Editing a minibinder against a HIT domain-containing protein

The target is a HIT domain-containing protein from Pseudomonadota.

Target sequence: MSALCPFCAITPTAWVGENDLAFAIRDKFPVRPLHTLLIPKRHVQDIFETTPEEREALHQLALERRSAIRGEDPDVQGFNFGSNIGEAAGQKIFHAHLHLIPRRPGDTPPPPARPND

Starting binder sequence: NIEEEILEIEIEQMARELSEYFVEEYGPGLSEKDRKRVFRLFKKVARVLLENADRLGYEGHFEKARPYLIQLAEMLGFESEEQFFEATMSHLN

Computed backbone of the complex, before any changes:
Amino acid sequence: MSALCPFCAITPTAWVGENDLAFAIRDKFPVRPLHTLLIPKRHVQDIFETTPEEREALHQLALERRSAIRGEDPDVQGFNFGSNIGEAAGQKIFHAHLHLIPRRPGDTPPPPARPND
Amino acid sequence: NIEEEILEIEIEQMARELSEYFVEEYGPGLSEKDRKRVFRLFKKVARVLLENADRLGYEGHFEKARPYLIQLAEMLGFESEEQFFEATMSHLN
């Protein structure tokens, strides 16, 4: 457990939601409006290291945040929900977290051209 | 002061990471001149993101970075600055 962990350092004033074992914040680098992180209060490296009780808490918080997000922005029609696990998959902060990314019609543009492929 | 020096180091590091990734994936044929311009534009984007990290949401970051994202999207073959912004933020997550 380290005071250098960015998620361990977050004060409750930044939380947009919480329950016994988890809290939620807005992503610092949001992919789409209202992109939210669901984070266990205990410092563990990734989602695979959470307990069953922590996974249930994260799930219940995700349901609450989904409802709140749809209330705030009625245009939201779907979500990407998941975790990047391990450096090879792009994990940048090694404190478990789940991304909840709201999507609206037209949010997924075509892939860019690859001029040197 | 030390806080300003730390911020500048972080800006430089983020700009380097973004520039290396996006040039390798989307612009490996860019000239040395254009690679330097891409790096400078990513420094401006990184400054927007890091100076305002906890104070701005999606729209605040996007609007402040937009002039630089337009140029980067054009140089790297993206359809729009919004498409490029999503790719950038996805890479940082």

Every verdict on binding here comes from scoring a predicted interface, so structures and outcomes alike are computed rather than measured.

Trial 1 takes the starting binder as the reference and edits E to D at position 17 and S to T at position 90. In helix 1, E17 forms a salt bridge with target K92, while S90 in helix 4 grazes target V31. Computed binding goes up, and this becomes the reference. The shorter D17 hardly reaches target K92, and T90 still only grazes target V31, so the contacts do not explain the gain.

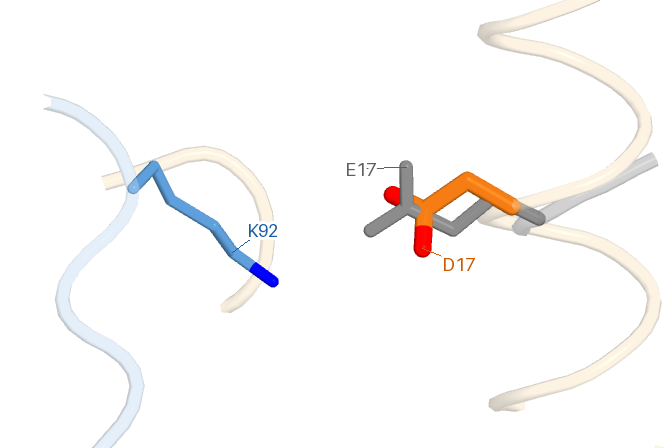
E to D at binder position 17 near target K92, with the old side chain gray, the new one orange and target residues blue. These views use one predicted model apiece and draw its polar contacts as dashes; the description keeps to bonds found in a majority of the models.

Trial 2 edits E to P at position 25 and E to R at position 86. E25 in helix 1 pairs with target R114, and E86 in helix 4 rests against target V31 while forming a salt bridge with target R103. Computed binding goes down sharply, and both edits are dropped. No reliable binding arrangement emerges. Arginine could repel target R103, and proline could disrupt the helix.

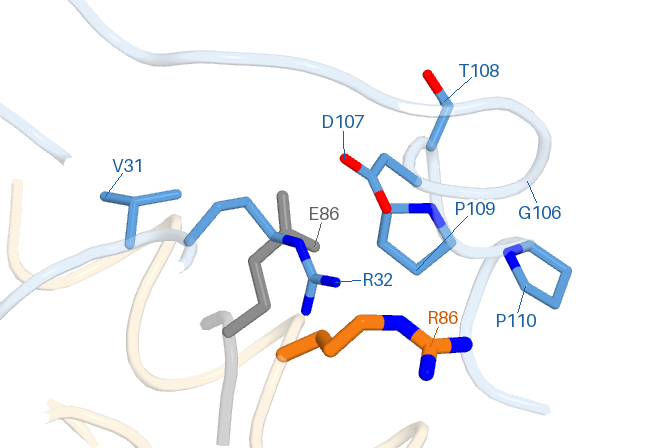
E to R at binder position 86, with target V31, R32, P109 and P110.

Trial 3 combines M to W at position 14 with N to R at position 93. M14 in helix 1 lies against target F29. N93, the binder's last residue, hydrogen-bonds to that phenylalanine's backbone and contacts target H35 and H99. The variant is far inferior by the score and is discarded. W14 still meets target F29, which binder A53 now also touches, and R93 keeps the histidine contacts but loses the hydrogen bond. That loss is a plausible cause, although the bulkier tryptophan may contribute.

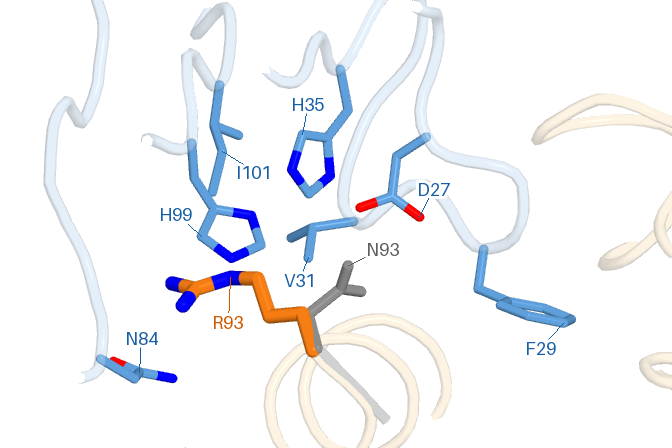
N to R at binder position 93, with target F29, H35, N84 and H99.

Trial 4 edits E to Y at position 25, L to F at position 49 and L to G at position 92. E25 pairs with target R114, while L49 in helix 2 and L92 in helix 4 both contact target F29. Computed binding goes far down, so the reference stays. The binder cannot be placed with confidence. Enlarging one leucine and stripping the other's side chain may spoil the hydrophobic fit around target F29.

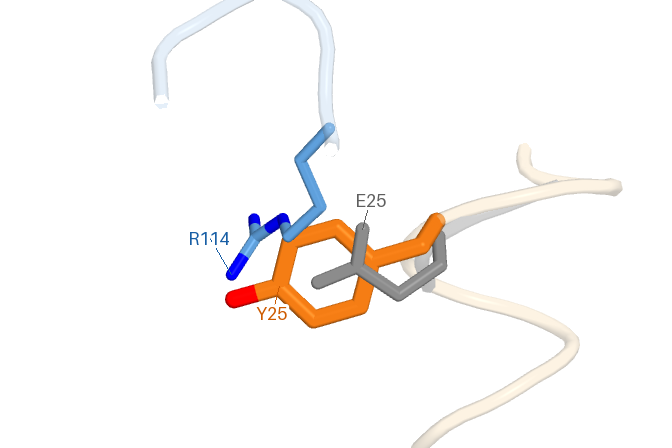
E to Y at binder position 25, overlaid on the earlier pose beside target R114.

Trial 5 tries E to N at position 25, the partner of target R114, and F to L at position 42, a helix 2 site without lasting target contact. Computed binding is about unchanged, and neither edit is kept. N25 only brushes target R114, suggesting that this salt bridge is dispensable.

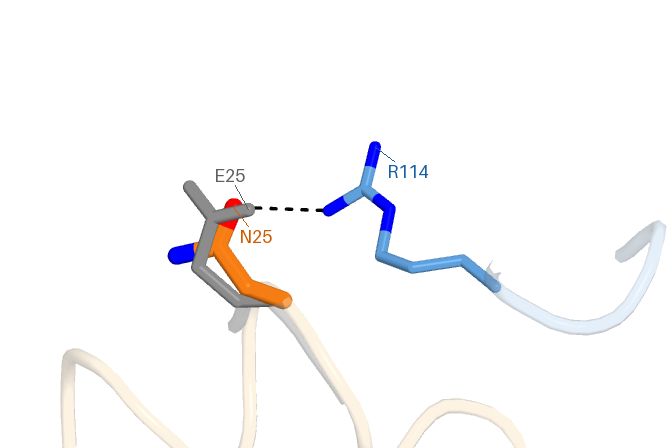
E to N at binder position 25, beside target R114.

Trial 6 edits E to T at position 25 and E to Y at position 86, replacing the salt bridge partners of target R114 and R103, respectively. The result is inferior by the score and is set aside. T25 grazes target P115, while Y86 contacts target V31, R32 and P109 and hydrogen-bonds to target R103. Binder D54 and H61 also gain polar contacts with target K28. A neutral hydrogen bond may be a poor substitute for the charge pair at position 86, even with added packing.

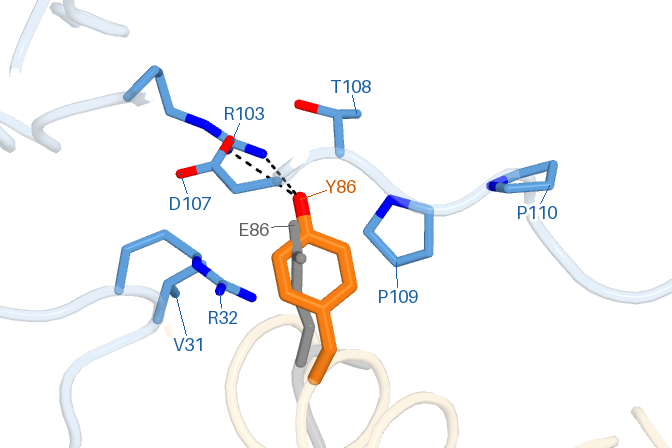
E to Y at binder position 86, with target V31, R32, R103 and P109.

Trial 7 edits Y to F at position 21 and H to L at position 61. Y21 in helix 1 has no consistent target contact, and H61 in helix 3 skims target K28 and P30. Computed binding goes up, and both edits enter the reference. Their own contacts hardly change, but binder D54 gains a salt bridge with target K28. The more hydrophobic side chains may help settle the helices, though neither edit is isolated.

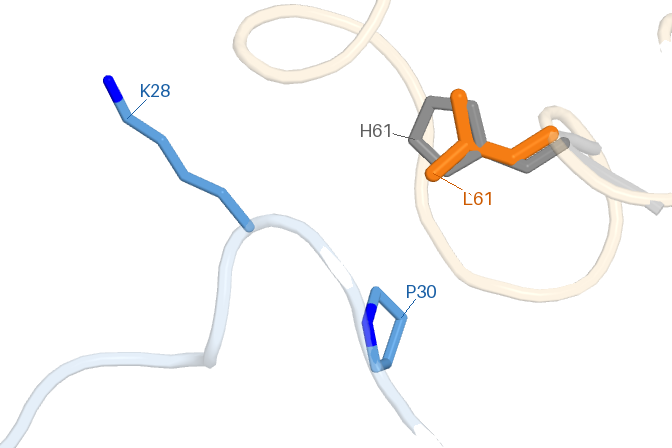
H to L at binder position 61, with target K28 and P30.

Trial 8 pairs E to R at position 25 with L to Y at position 61. In this reference E25 has no lasting target contact, and L61 lightly touches target K28 and P30. The variant is inferior by the score, so the reference holds. Y61 hydrogen-bonds to the backbone of target K28 and meets target P30, but R25 sits against the like-charged target R114. Despite some new packing elsewhere, binder A53 and D54 lose target K28, and binder Y26 loses target A113. Repulsion and these losses probably outweigh the gains.

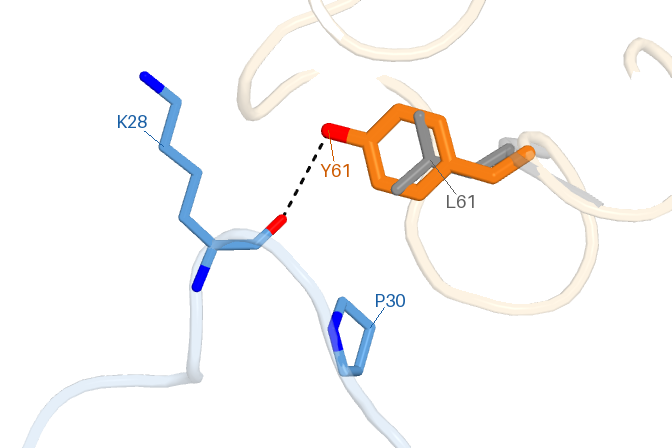
L to Y at binder position 61, with target K28 and P30.

Trial 9 edits E to D at position 59 and T to A at position 90. E59 in helix 3 makes no persistent target contact, and T90 grazes target V31. Computed binding goes down, and the edits are dropped. D59 just reaches target P33, A90 still grazes target V31, and binder H91 gains a backbone hydrogen bond to target K92. These contacts leave the decline unexplained.

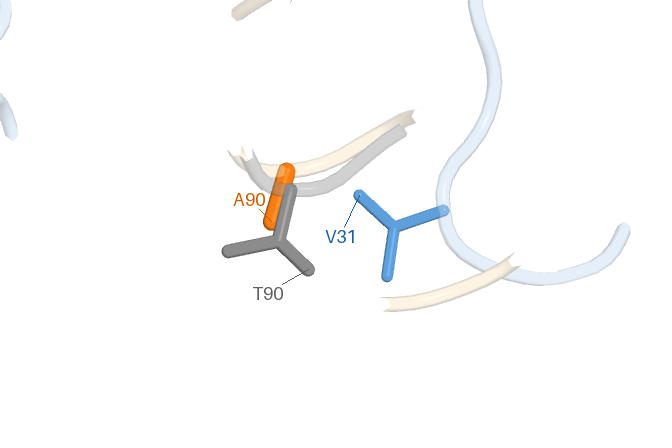
T to A at binder position 90, beside target V31.

Trial 10 tries A to E at position 53 and E to K at position 86. Loop residue A53 leans on target K28, while E86 engages target V31 and R103. By the score this variant is far inferior, and it is rejected. Its placement is uncertain, but lysine, like arginine earlier, would put a positive charge where target R103 had an acidic partner.

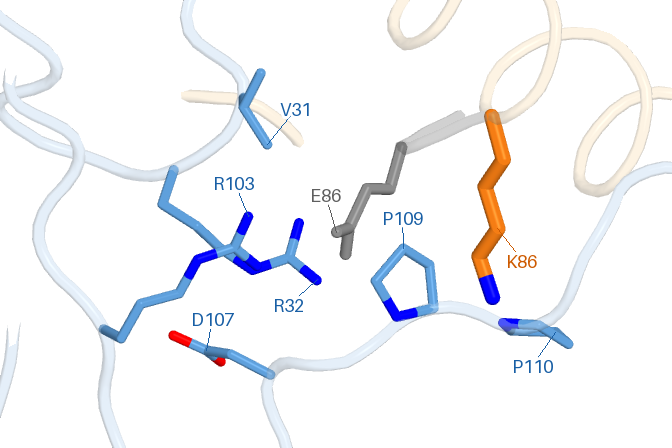
E to K at binder position 86, with target V31, R32 and R103.

Trial 11 edits L to K at position 92 and N to H at position 93. Binder L92 now only brushes target K92. N93 hydrogen-bonds to the backbone of target F29, uses its own backbone to bond to target N84, and contacts target H99. Computed binding goes down steeply, leaving the reference in place. There is no dependable model of the new contacts. Histidine may not reproduce asparagine's bonding geometry, and the new lysine could repel target K92.

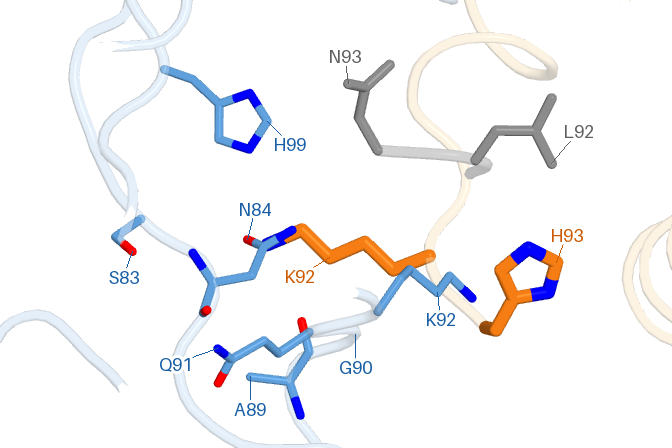
L to K at binder position 92 and N to H at position 93, overlaid on the earlier pose with target N84, K92 and H99.

Trial 12 combines Y to M at position 26 with N to Y at position 93. Y26 in helix 1 rests on target A113, and N93 engages target F29, N84 and H99. The pair is far inferior by the score and is not kept. The prediction settles on no convincing complex. Tyrosine may be too large for the asparagine's site, though losing the ring at position 26 could also matter.

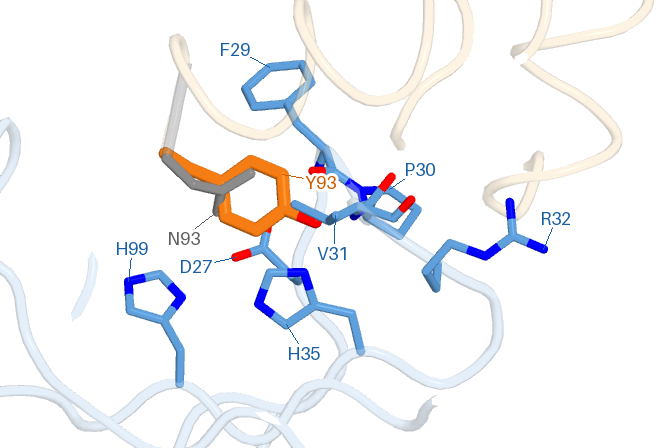
N to Y at binder position 93, overlaid on the earlier pose with target F29, H35 and H99.

Trial 13 edits E to N at position 25, E to Y at position 59 and F to L at position 84, in helix 4. None of the old residues touches the target consistently. The variant is superior by the score and becomes the reference. Y59 lies against target P33, N25 grazes target A113, and L84 has no lasting contact, while binder A87 gains target P110. Aromatic rings pack well against proline, making Y59 a plausible contributor, but the edits cannot be separated.

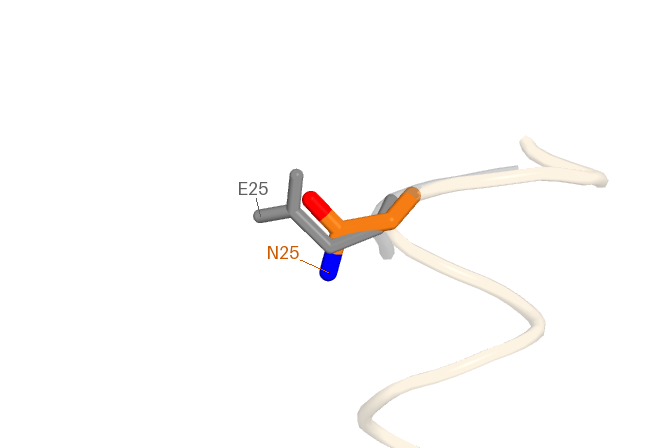
E to N at binder position 25, with no target residue near enough to draw.

Trial 14 tries E to Q at position 79, a loop site with no regular target contact, and H to E at position 91, where the histidine skims target K92. Computed binding stays roughly level, and the reference is retained. Q79 remains uninvolved, and E91 bonds to target K92 through its backbone, forming no salt bridge. Binder N25 and Y26 gain target R114 as E86 and A87 lose target P110, perhaps an even trade.

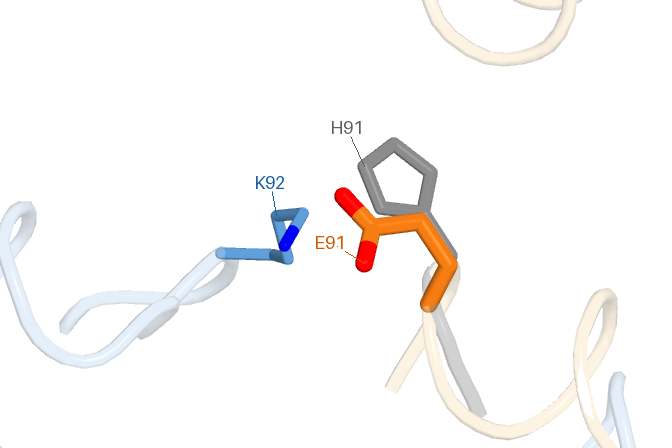
H to E at binder position 91, beside target K92.

Trial 15 edits L to E at position 61 and E to A at position 86. L61 skims target K28 and P30, while E86 contacts target V31 and P110 and pairs with target R103. Computed binding goes down heavily, and both edits are discarded. The binder has no trustworthy placement. Alanine cannot pair with arginine, and a charge at position 61 may add to the cost.

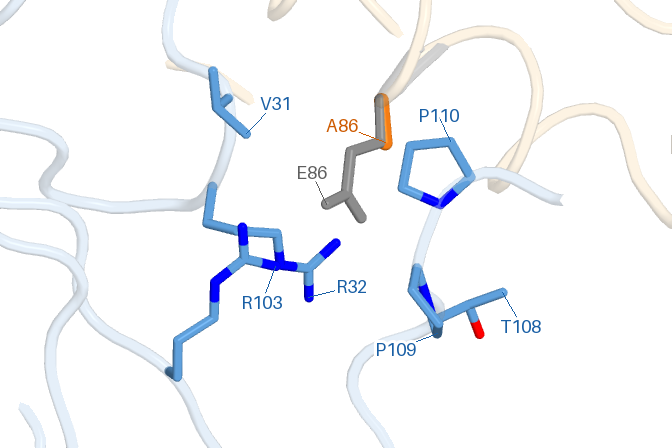
E to A at binder position 86, overlaid on the earlier pose with target V31, R103 and P110.

Trial 16 makes two loop edits, A to P at position 53 and G to D at position 57. A53 touches target K28, and G57 has no stable target contact. Computed binding goes up, and both join the reference. Neither new residue holds a target contact, and binder A87 loses target P110, so the contacts offer no explanation. A less flexible loop is one possibility.

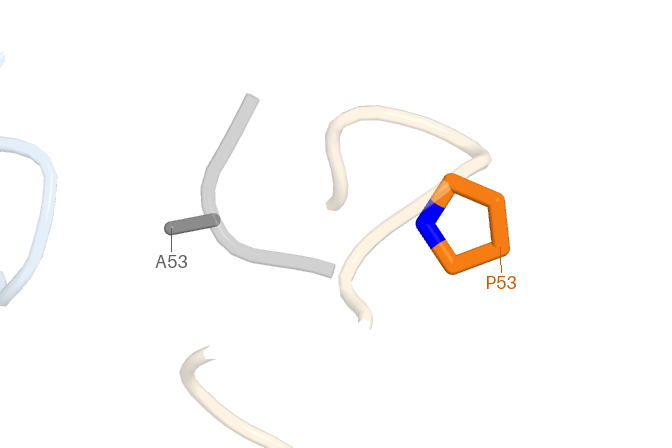
A to P at binder position 53, with the old binder overlaid on the new pose and no target residue near enough to draw.

Trial 17 edits E to I at position 86 and N to W at position 93. E86 engages target V31 and R103, and N93 engages target F29, N84 and H99. Far inferior by the score, the variant is dropped. Its contacts cannot be read reliably, but hydrophobic replacements probably sacrifice both the salt bridge and the asparagine's polar fit.

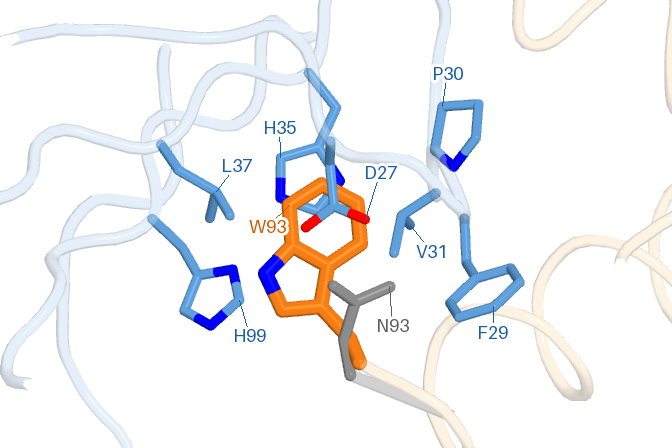
N to W at binder position 93, overlaid on the earlier pose with target F29, H35 and H99.

Trial 18 pairs Y to W at position 26 with L to F at position 76. Y26 rests on target A113, while L76 in helix 3 lacks a lasting target contact. The variant is comparable by the score, so the reference stays. W26 contacts target P111, P112 and R114 and hydrogen-bonds to the backbone of target P112, which F76 grazes. Binder L50 also gains target F29. Extra contacts with the target's possibly mobile tail may simply be worth little.

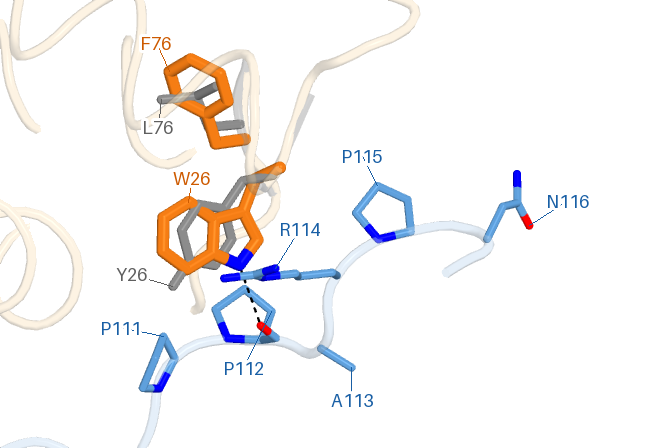
Y to W at binder position 26 and L to F at position 76, with target P111 through N116.

Trial 19 edits M to S at position 75 and N to Y at position 93. M75 in helix 3 has no consistent target contact, whereas N93 meets target F29, N84 and H99. Computed binding goes down sharply, and neither edit is kept. No credible complex is predicted. Tyrosine at position 93 has now fared badly with different companion edits, pointing to loss of the asparagine as the likely shared cause.

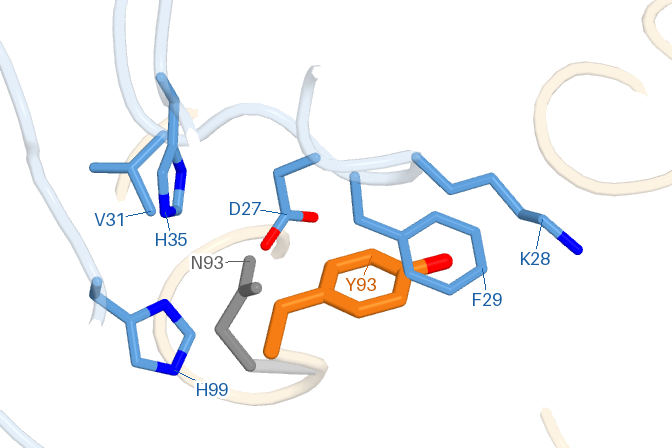
N to Y at binder position 93, overlaid on the earlier pose with target D27, F29, H35 and H99.

The best design overall is the reference from trial 16, which carries D17, F21, N25, P53, D57, Y59, L61, L84 and T90. It is far superior to the start by the score, and its interface is predicted with confidence.

Final binder sequence: NIEEEILEIEIEQMARDLSEFFVENYGPGLSEKDRKRVFRLFKKVARVLLENPDRLDYYGLFEKARPYLIQLAEMLGFESEEQLFEATMTHLN

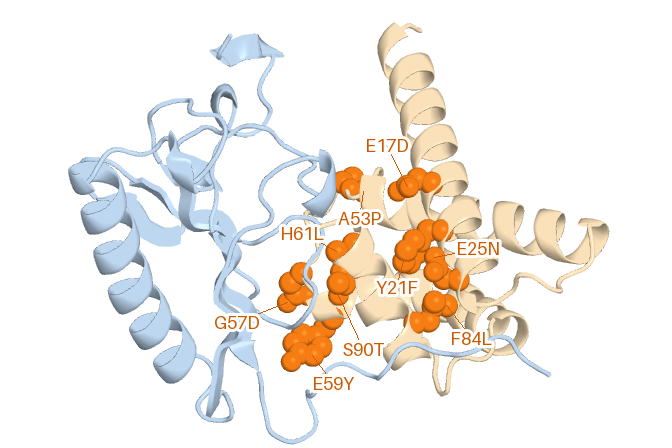
The whole final complex, with the target pale blue, the binder pale orange and side chains that differ from the start as orange spheres.

Against this target, the predictions favor keeping glutamate at binder position 86 to pair with target R103, and asparagine at position 93 to hydrogen-bond with target F29 and N84 beside target H99. Every variant replacing either is inferior by the score, although each also carries another edit.

They also favor hydrophobic cover for the target loop from F29 to P33. In the final model, binder M14, L49, M89 and L92 surround target F29, and binder L61 meets target P30. Binder Y58 spans target P30 to P33 and hydrogen-bonds to target R32, while binder Y59 adds a ring against target P33. Positions 58 and 89 are never edited, so their importance is inferred from contacts alone.

The salt bridges from binder positions 17 and 25 appear dispensable, and more packing on the target's tail brings no clear predicted benefit. The predictions argue against removing or reversing the charge at position 86 and against larger side chains at position 93. More tentatively, they disfavor glycine or lysine at binder position 92 and a positive charge facing target R114.